# Designing an antibody Fv against a phage DNA packaging protein

The target, a phage DNA packaging protein: MSMAVTGLITLEEAKAYLRIDGNEEDDLIARLIASSERLCLDTLRKEEPEETAAFKMAVLFSVAYLYEHREDADYHNLLLTLRSLLFGERKEAF

The starting Fv, numbered sequentially along each chain: VH: EVQLQQSGAELVKPGASVKLSCKASGYTFTYYEMHWVKQRPGRGLEWIGRIDPEFGGIKYNLKFKSKATLTVDKPSSTAYMQLSSLTSEDSAVYYCARGDYNPEISFDYWGQGTTLTVSS VL: QAVVTQESALTTSPGETVTLTCRSSTGAITTYHFVNWVQEKPRHLFTGLIGGTSNRLPGVPARFSGSLIGNKAALTITGAQTEDEAIYFCALTIVTSYVFGGGTKLTVL

Modelled complex:
């Protein structure tokens, strides 16, 4: 499996999480991985992915959310959720 | 309806600083990112950076990290870019451009541009 | 740093189909990338056309479409019109940042 743009979540990992067996949606899922990794990196205010369980779980959560809500996604609430997932054990500076 | 109104042309001396503004209207300011882009004649477009007015994220093109400072004022729906230590290489037209929080979509609406001339 | 390359100029005629391309020095443009296409008309009039490689933005005429062709991103104008004479830029997402191509001047004669 070639690595995604950031390299931490593979297409196969995302498909397993979504319980998808076929390849018909590979392009869609690849875009959702790229979008979700970007959103998580932006939330962390980082330029490179983290090799942490929290980061991977947040990315997978976002992929699943966007997969389910492609046409009606609420990105504002998604970002709030990602902040909770990524900072749940860390103090906020503000 | 979506409009990005940029501040007027600037003529400044080398070594000075300038703060350019971009006032947004026709949409919810905190639901979109704001990008800044530089255009010099014959040199195409250079992405300077983006700022997230709701969640505070800022990303700079490394080339501009020590040159540009991006800020927002949420109550006035205005984005700002300060350029410091100006040289003739900073003479250009500068644009603000909107990006969606959906990261697939950027540069959908643009300001009219602000011309900056740095002249001794 | 990645270099994004576009044709410097293309000429077409009203009613013809023309395809502009966008390639990256770092490798193939894939479904893991986002490509945005922007139109510049005289007096610095910039308008977004395509986001997410293939998504036509609101208000953009249906004759504009975006796609991947081989290792490149492409903007296709099906049935070019004289008002489509403009400079077209692609912007490629590099993780959390962006790189613009040099722009393609499209002439419609």
């Amino acid at each position: 499996m070639s690595m995604a743009v950031t390299g931490l979540i593979t297409l196969e990992e995302a498909k397993a999480y979504l319980r998808i067996d076929g390849n018909e949606e590979d392009d869609l899922i690849a875009r959702l991985i790229a979008s979700s990794e970007r959103l998580c990196l932006d939330t962390l205010r980082k330029e490179e992915p983290e090799e942490t369980a929290a980061f991977k779980m947040a990315v997978l959560f976002s992929v699943a959310y966007l997969y389910e809500h492609r046409e009606d996604a609420d990105y504002h609430n998604l970002l709030l959720t990602l902040r909770s997932l990524l900072f749940g054990e860390r103090k906020e500076a503000f | 309806e979506v409009q990005l109104q940029q501040s007027g042309a600037e003529l400044v001396k080398p070594g000075a600083s300038v703060k350019l503004s971009c006032k947004a209207s026709g949409y919810t300011f905190t639901y979109y990112e704001m990008h800044w882009v530089k255009q010099r004649p014959g040199r195409g477009l250079e992405w300077i950076g983006r700022i997230d007015p709701e969640f505070g994220g800022i990303k700079y093109n490394l080339k501009f990290k020590s040159k540009a400072t991006l800020t927002v004022d949420k109550p006035s729906s205005t984005a700002y870019m300060q350029l410091s230590s100006l040289t003739s290489e900073d003479s250009a037209v500068y644009y603000c451009a909107r990006g969606d929080y959906n990261p697939e979509i950027s540069f959908d609406y643009w300001g009219q541009g602000t011309t900056l001339t740095v002249s001794s | 740093q990645a270099v994004v390359t576009q044709e410097s100029a293309l000429t077409t005629s009203p009613g013809e189909t023309v395809t502009l391309t966008c390639r990256s020095s770092t490798g193939a443009i894939t479904t893991y990338h986002f490509v945005n296409w922007v139109q510049e008309k005289p007096r610095h009039l910039f308008t977004g056309l395509i986001g997410g490689t293939s998504n036509r933005l609101p208000g953009v005429p249906a004759r504009f479409s975006g796609s991947l062709i081989g290792n490149k991103a492409a903007l296709t104008i099906t049935g070019a019109q004289t008002e489509d004479e403009a400079i077209y830029f692609c912007a490629l997402t590099i993780v959390t940042s962006y790189v613009f191509g040099g722009g393609t001047k499209l002439t419609v004669l």

All structures and outcomes here are computed predictions, with no experimental confirmation.

## CDR-H2 and the surrounding loops

Asparagine in place of VH Gly57: keep or toss, binding-wise? Keep; predicted binding improves. Glycine only grazes target Arg45, whereas asparagine hydrogen-bonds to that residue and to the backbone of target Asp42. A small amide seems to reach polar partners that glycine cannot. This candidate becomes the reference, the design on which new mutations are made and judged.

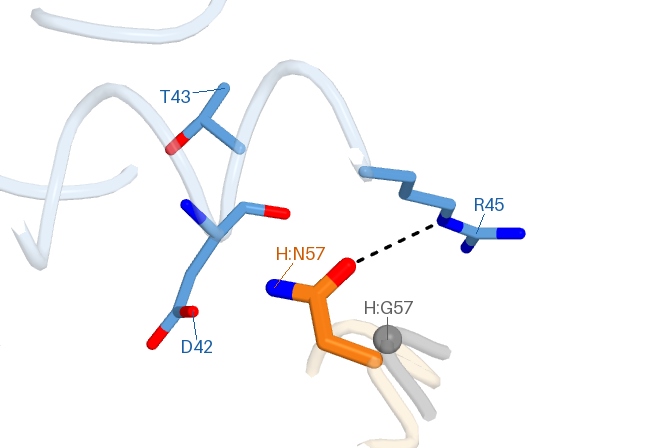
Asparagine (orange) in place of VH Gly57 (gray), with target Asp42, Thr43 and Arg45 (blue). Each close-up shows one of several predicted models, with close polar atoms joined by dashes; the description keeps to bonds found in a majority of the models.

Asparagine in place of VH Phe55 and tyrosine in place of VL Phe34: good idea or bad idea for binding? Bad idea; predicted binding drops sharply. In the reference, VH Phe55 nestles among target His76, Leu79, Leu80, Arg83 and Phe94, while VL Phe34 lies against target Arg31, Ala34 and Ser35. The candidate cannot be placed reliably. A small polar residue probably suits the leucines poorly, but either mutation could be responsible.

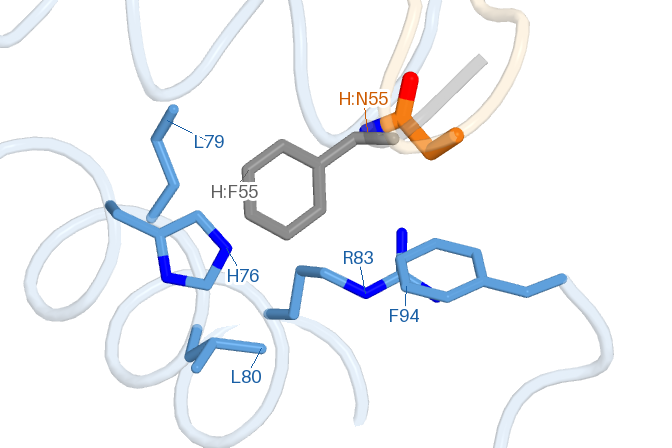
Asparagine in place of VH Phe55, overlaid on the reference pose near target His76, Leu79 and Leu80.

Would methionine in place of VH Glu33 hurt the binder's grip on the target? Yes, modelled binding weakens greatly. Glutamate forms a salt bridge with target Arg38, and methionine finds no lasting contact. The charge pair apparently outweighs any repulsion from nearby target Asp42.

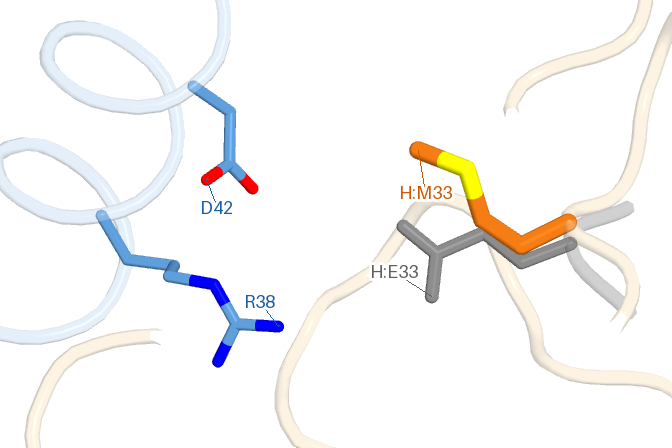
Methionine in place of VH Glu33, with target Arg38 and Asp42.

Glycine in place of VH Asn57 and alanine in place of VL Phe34: keep or toss? Toss; predicted binding is far worse, and no dependable pose emerges. The pair removes both the hydrogen-bonding amide and the ring that covers target Arg31, Ala34 and Ser35. Both losses may contribute.

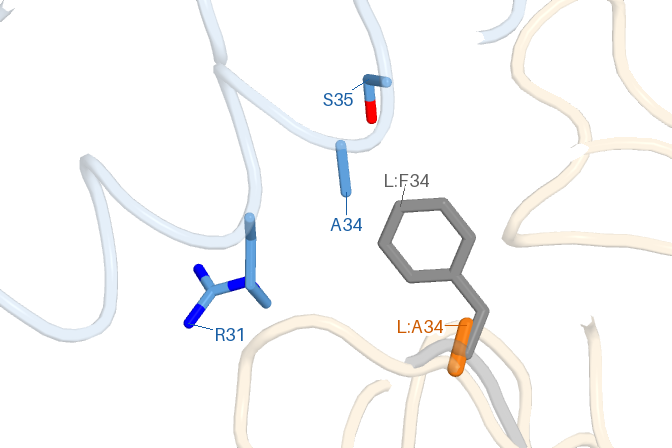
Alanine in place of VL Phe34, overlaid on the reference pose near target Arg31, Ala34 and Ser35.

## Ring side chains at the interface

Are asparagine in place of VH Phe55 and tyrosine in place of VH Pro103 a good idea? No; expected affinity falls steeply, and the binder's placement becomes uncertain. The proline, in CDR-H3, fits against target Ser35, Arg38 and Leu39. Tyrosine may be too bulky there, though its effect cannot be separated from losing the phenylalanine.

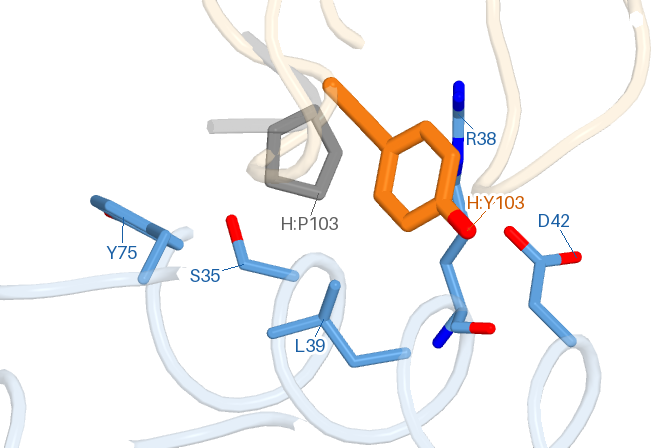
Tyrosine in place of VH Pro103, overlaid on the reference pose near target Ser35, Arg38 and Leu39.

Would phenylalanine in place of VL Tyr32 loosen the grip? Yes, predicted binding is much weaker. The ring still touches target Met3, Ala30 and Ile33 and adds Val5, while the pose shifts and VL Thr96 gains a hydrogen bond to target Glu47. The missing hydroxyl appears to matter, but these contacts do not explain why.

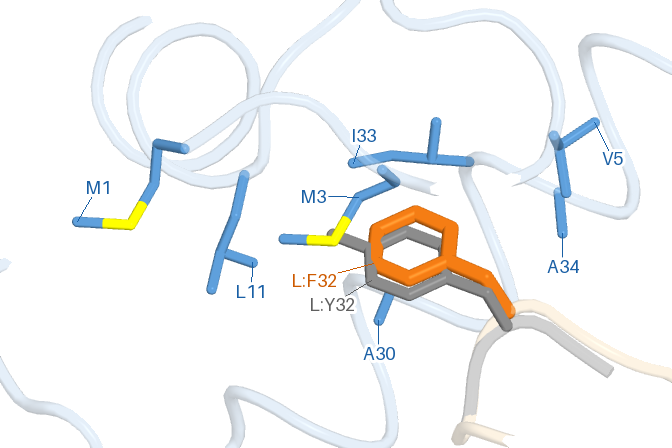
Phenylalanine in place of VL Tyr32, with target Met3, Val5, Ala30 and Ile33.

Proline in place of VH Tyr31: keep or toss? Toss; computed binding worsens greatly, with no trustworthy pose. The tyrosine only brushes target His76, so little direct contact is at stake. Proline restricts the backbone and may distort CDR-H1, which also carries VH Glu33.

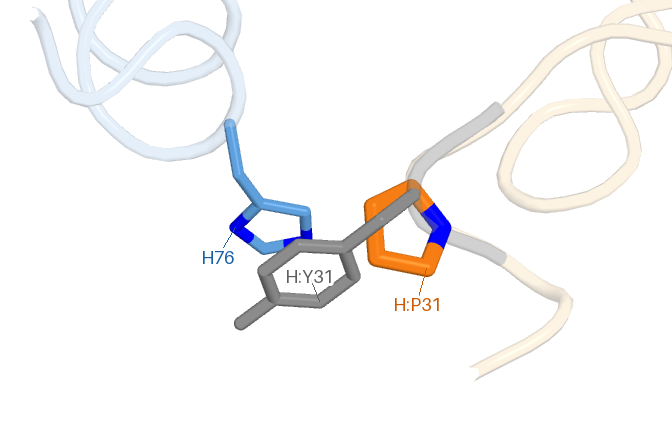
Proline in place of VH Tyr31, overlaid on the reference pose near target His76.

Asparagine in place of VH Pro103: good idea or bad? Bad; predicted binding plunges, and the complex has no reliable arrangement. Here the proline is changed alone. Its compact ring probably both shapes CDR-H3 and fits against target Ser35, Arg38 and Leu39 better than a more flexible, polar residue can.

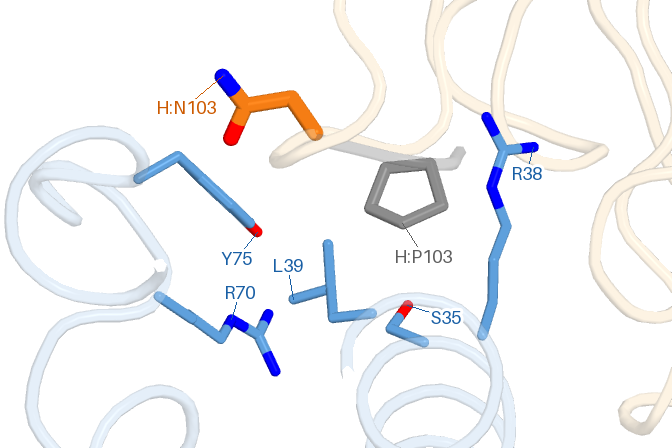
Asparagine in place of VH Pro103, overlaid on the reference pose near target Ser35, Arg38 and Leu39.

## The VL side of the interface

Would isoleucine in place of VL Thr31 and leucine in place of VL Thr93 hurt the grip? No, they are predicted to improve it. Isoleucine keeps the contact with target Asp27, and backbone hydrogen bonds now link target Arg31 to VL Ile31, His33 and Gly52. Leucine, like threonine, only skims target Arg38. CDR-L1 may sit more favorably, although VH Pro103 and VL Tyr32 give up some packing. Neither mutation can be credited alone, and both enter the reference.

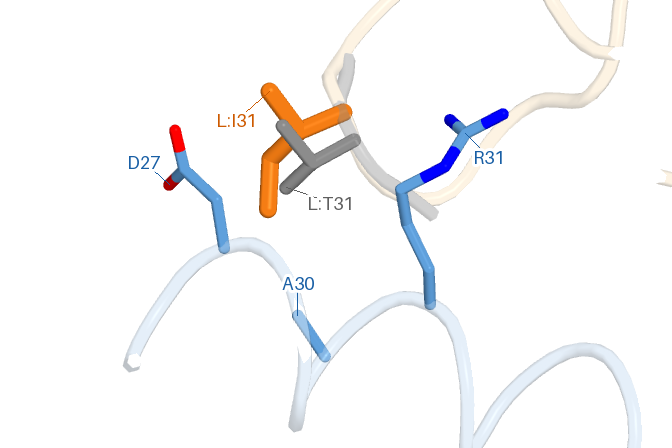
Isoleucine in place of VL Thr31, with target Asp27, Ala30 and Arg31.

Leucine in place of VL Phe34 and threonine in place of VL Ser97: keep or toss? Keep; modelled binding improves, and both join the reference. Leucine covers target Arg31, Ala34 and Ser35 as phenylalanine does, so a ring seems unnecessary. Neither residue at VL 97 has a steady target contact. The backbone hydrogen bonds to target Arg31 disappear, but VH Lys59 bonds to the backbone of target Lys46, VH Tyr31 meets target His76, and VH Pro103 regains target Arg38. The benefit may come from small adjustments across the interface.

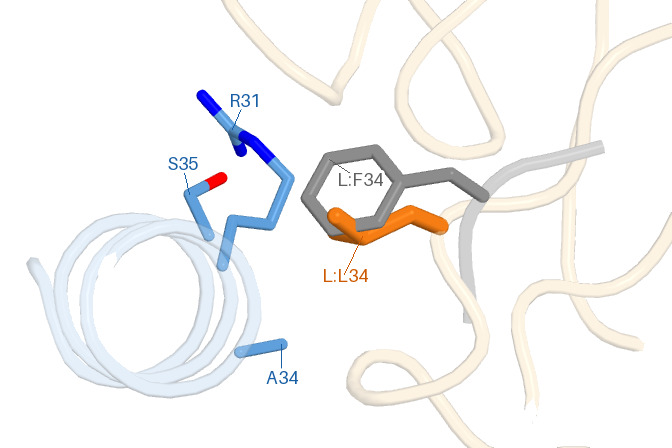
Leucine in place of VL Phe34, with target Arg31, Ala34 and Ser35.

Is phenylalanine in place of VL Leu93 a good idea? No; predicted binding drops a long way. Leucine now rests against target Arg38, and so does its replacement. Despite some new contacts elsewhere, VH Arg50 loses its packing with that arginine, and VH Lys59 loses its bond to target Lys46. The larger ring may crowd the site.

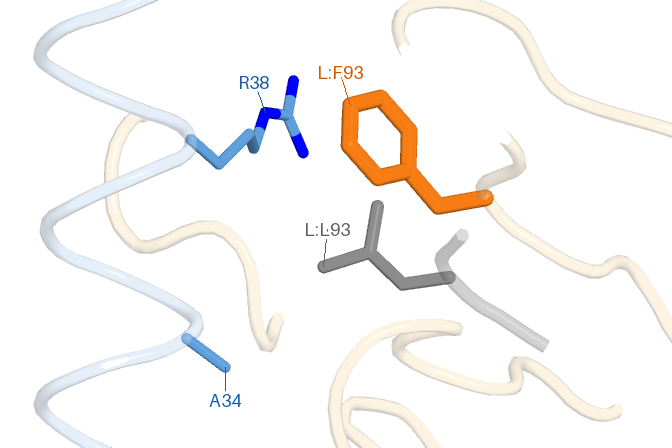
Phenylalanine in place of VL Leu93, with target Ala34 and Arg38.

## The target's arginines and nearby nonpolar patches

Would tyrosine in place of VH Gly56 and serine in place of VH Tyr101 weaken the grip? Yes, severely, in the prediction. The new tyrosine makes a backbone hydrogen bond with target Arg45, which glycine hardly reaches, but VH Phe55 and Asn57 lose their bonds to it. Serine keeps contact with target Tyr75 but not Leu79. Either a disturbed CDR-H2 or reduced hydrophobic cover could explain the decline.

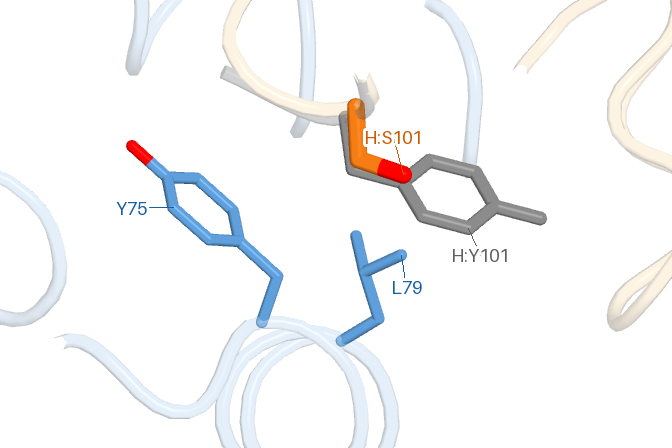
Serine in place of VH Tyr101, with target Tyr75 and Leu79.

Valine in place of VL Ile31 and glutamine in place of VL Gly52: keep or toss? Toss; expected binding is far poorer, and the pose is unresolved. Valine shortens a side chain that spans target Asp27, Ala30 and Arg31. Glutamine adds bulk where glycine just approaches that arginine, perhaps more than will fit.

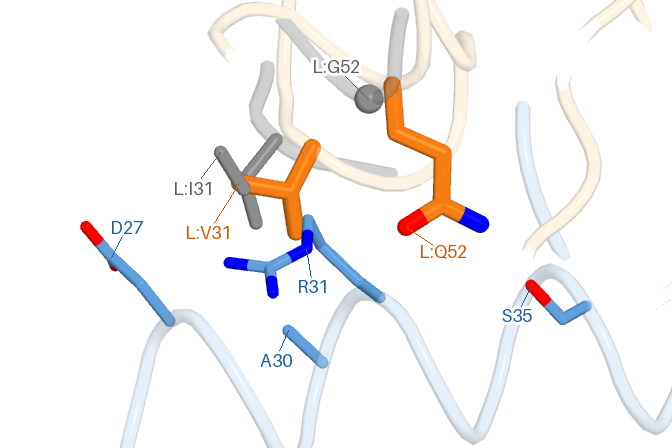
Valine in place of VL Ile31 and glutamine in place of VL Gly52, overlaid on the reference pose near target Asp27, Ala30 and Arg31.

Glutamate in place of VL Gly52 and valine in place of VL Thr96: good idea or bad? Bad; computed affinity falls sharply, with no convincing placement. The threonine lies against target Arg38 and Leu41, and valine offers a similar shape without the hydroxyl. Glutamate might attract target Arg31, yet could lack room. Both substitutions at VL 52 accompany other mutations, so a need for glycine remains an inference.

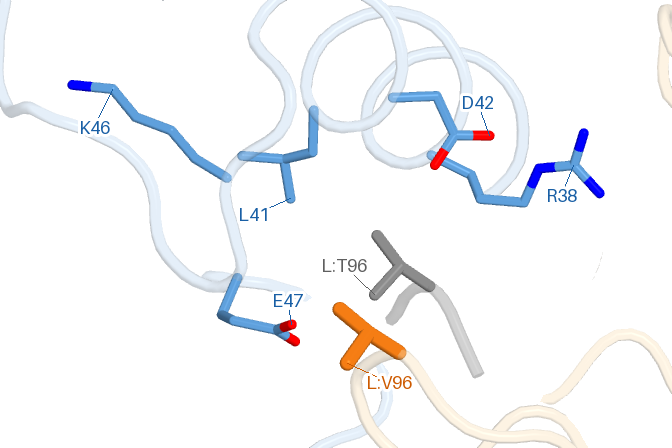
Valine in place of VL Thr96, overlaid on the reference pose near target Arg38 and Leu41.

Would proline in place of VH Gly56 and glutamate in place of VL Leu93 hurt the grip? Yes, predicted binding weakens greatly. Glutamate retains the packing against target Arg38 and adds a salt bridge. Proline, like glycine, scarcely meets target Arg45, but VH Phe55 and Lys59 lose their backbone hydrogen bonds with the target. Strain in CDR-H2 may outweigh the new charge pair, or the charge itself may be unsuitable.

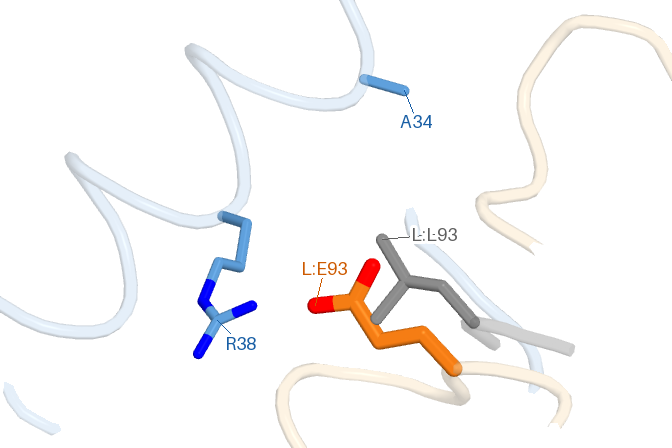
Glutamate in place of VL Leu93, with target Ala34 and Arg38.

Glutamine in place of VH Glu33: keep or toss? Toss; modelled binding is far worse. The salt bridge to target Arg38 becomes a hydrogen bond, and the backbone bonds involving VH Phe55 and Lys59 again disappear. Since glutamine preserves the shape, this result and the methionine result both point to the negative charge.

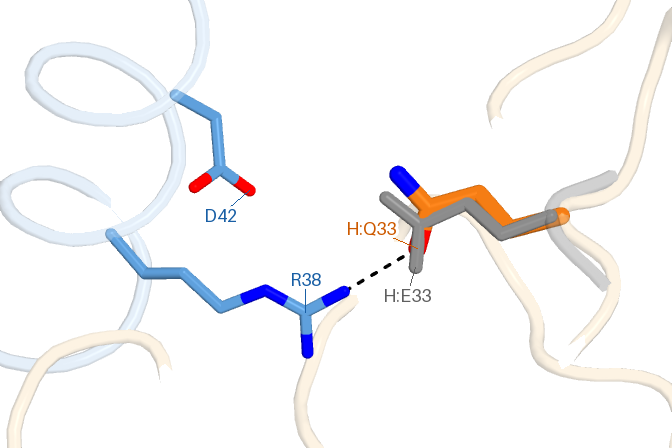
Glutamine in place of VH Glu33, with target Arg38 and Asp42.

Phenylalanine in place of VH Tyr101 and methionine in place of VL Tyr32: good idea or bad? Bad; predicted binding drops. Phenylalanine still covers target Tyr75 and Leu79. Methionine keeps target Ala30, Ile33 and Ala34 but lets go of Ala4 and Val5, and the CDR-H2 hydrogen bonds to target Arg45 vanish. Thinner packing near the target's N-terminus may contribute, though neither mutation is tested alone.

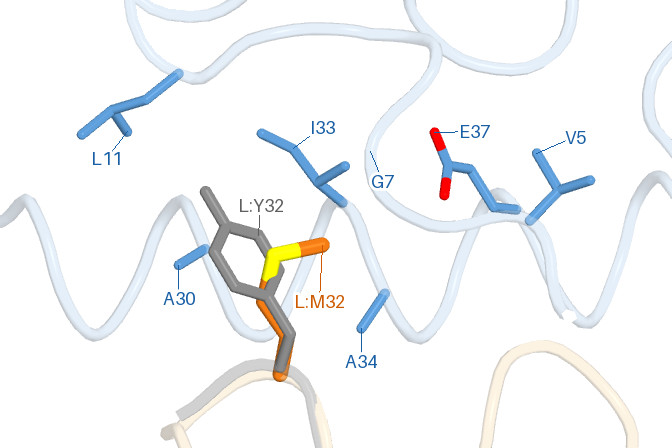
Methionine in place of VL Tyr32, with target Val5, Ala30, Ile33 and Ala34.

## The whole interface

The best design carries VH Asn57 with VL Ile31, Leu34, Leu93 and Thr97. It is predicted to bind far better than the starting Fv, through a confidently modelled interface.

Its sequence: VH: EVQLQQSGAELVKPGASVKLSCKASGYTFTYYEMHWVKQRPGRGLEWIGRIDPEFGNIKYNLKFKSKATLTVDKPSSTAYMQLSSLTSEDSAVYYCARGDYNPEISFDYWGQGTTLTVSS VL: QAVVTQESALTTSPGETVTLTCRSSTGAITIYHLVNWVQEKPRHLFTGLIGGTSNRLPGVPARFSGSLIGNKAALTITGAQTEDEAIYFCALLIVTTYVFGGGTKLTVL

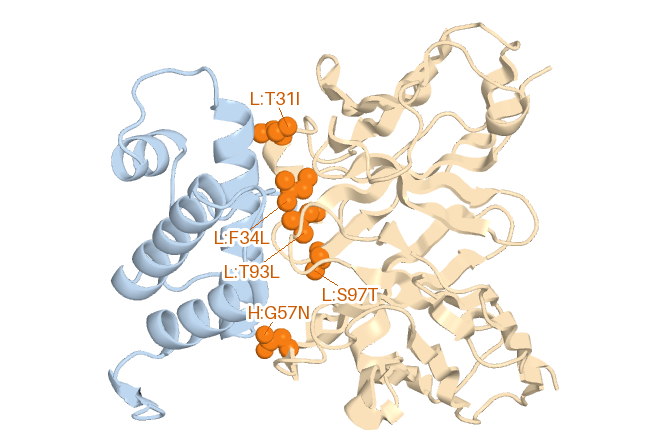
The final complex, with the target pale blue, the binder pale orange and side chains that differ from the start as orange spheres.

The predictions favor polar partners matched to the target's charged residues. The clearest is a negative charge at VH 33 for target Arg38, followed by asparagine at VH 57 for target Arg45. Salt bridges from VH Arg50 to target Asp42 and from VH Glu104 to target Arg31 are also present, though untested by mutation.

For packing, they favor proline at VH 103 and tyrosine at VL 32, with leucine over phenylalanine at VL 93. Paired mutations suggest, less firmly, aromatic rings at VH 55 and 101 around target Leu79, and branched hydrophobic side chains at VL 31 and 34 along the helix bearing target Arg31.

They disfavor neutralizing VH Glu33, putting proline at VH 31 and, tentatively, replacing VH Gly56 or VL Gly52. Even a new salt bridge or hydrogen bond can accompany weaker predicted binding when the existing CDR-H2 hydrogen bonds are lost.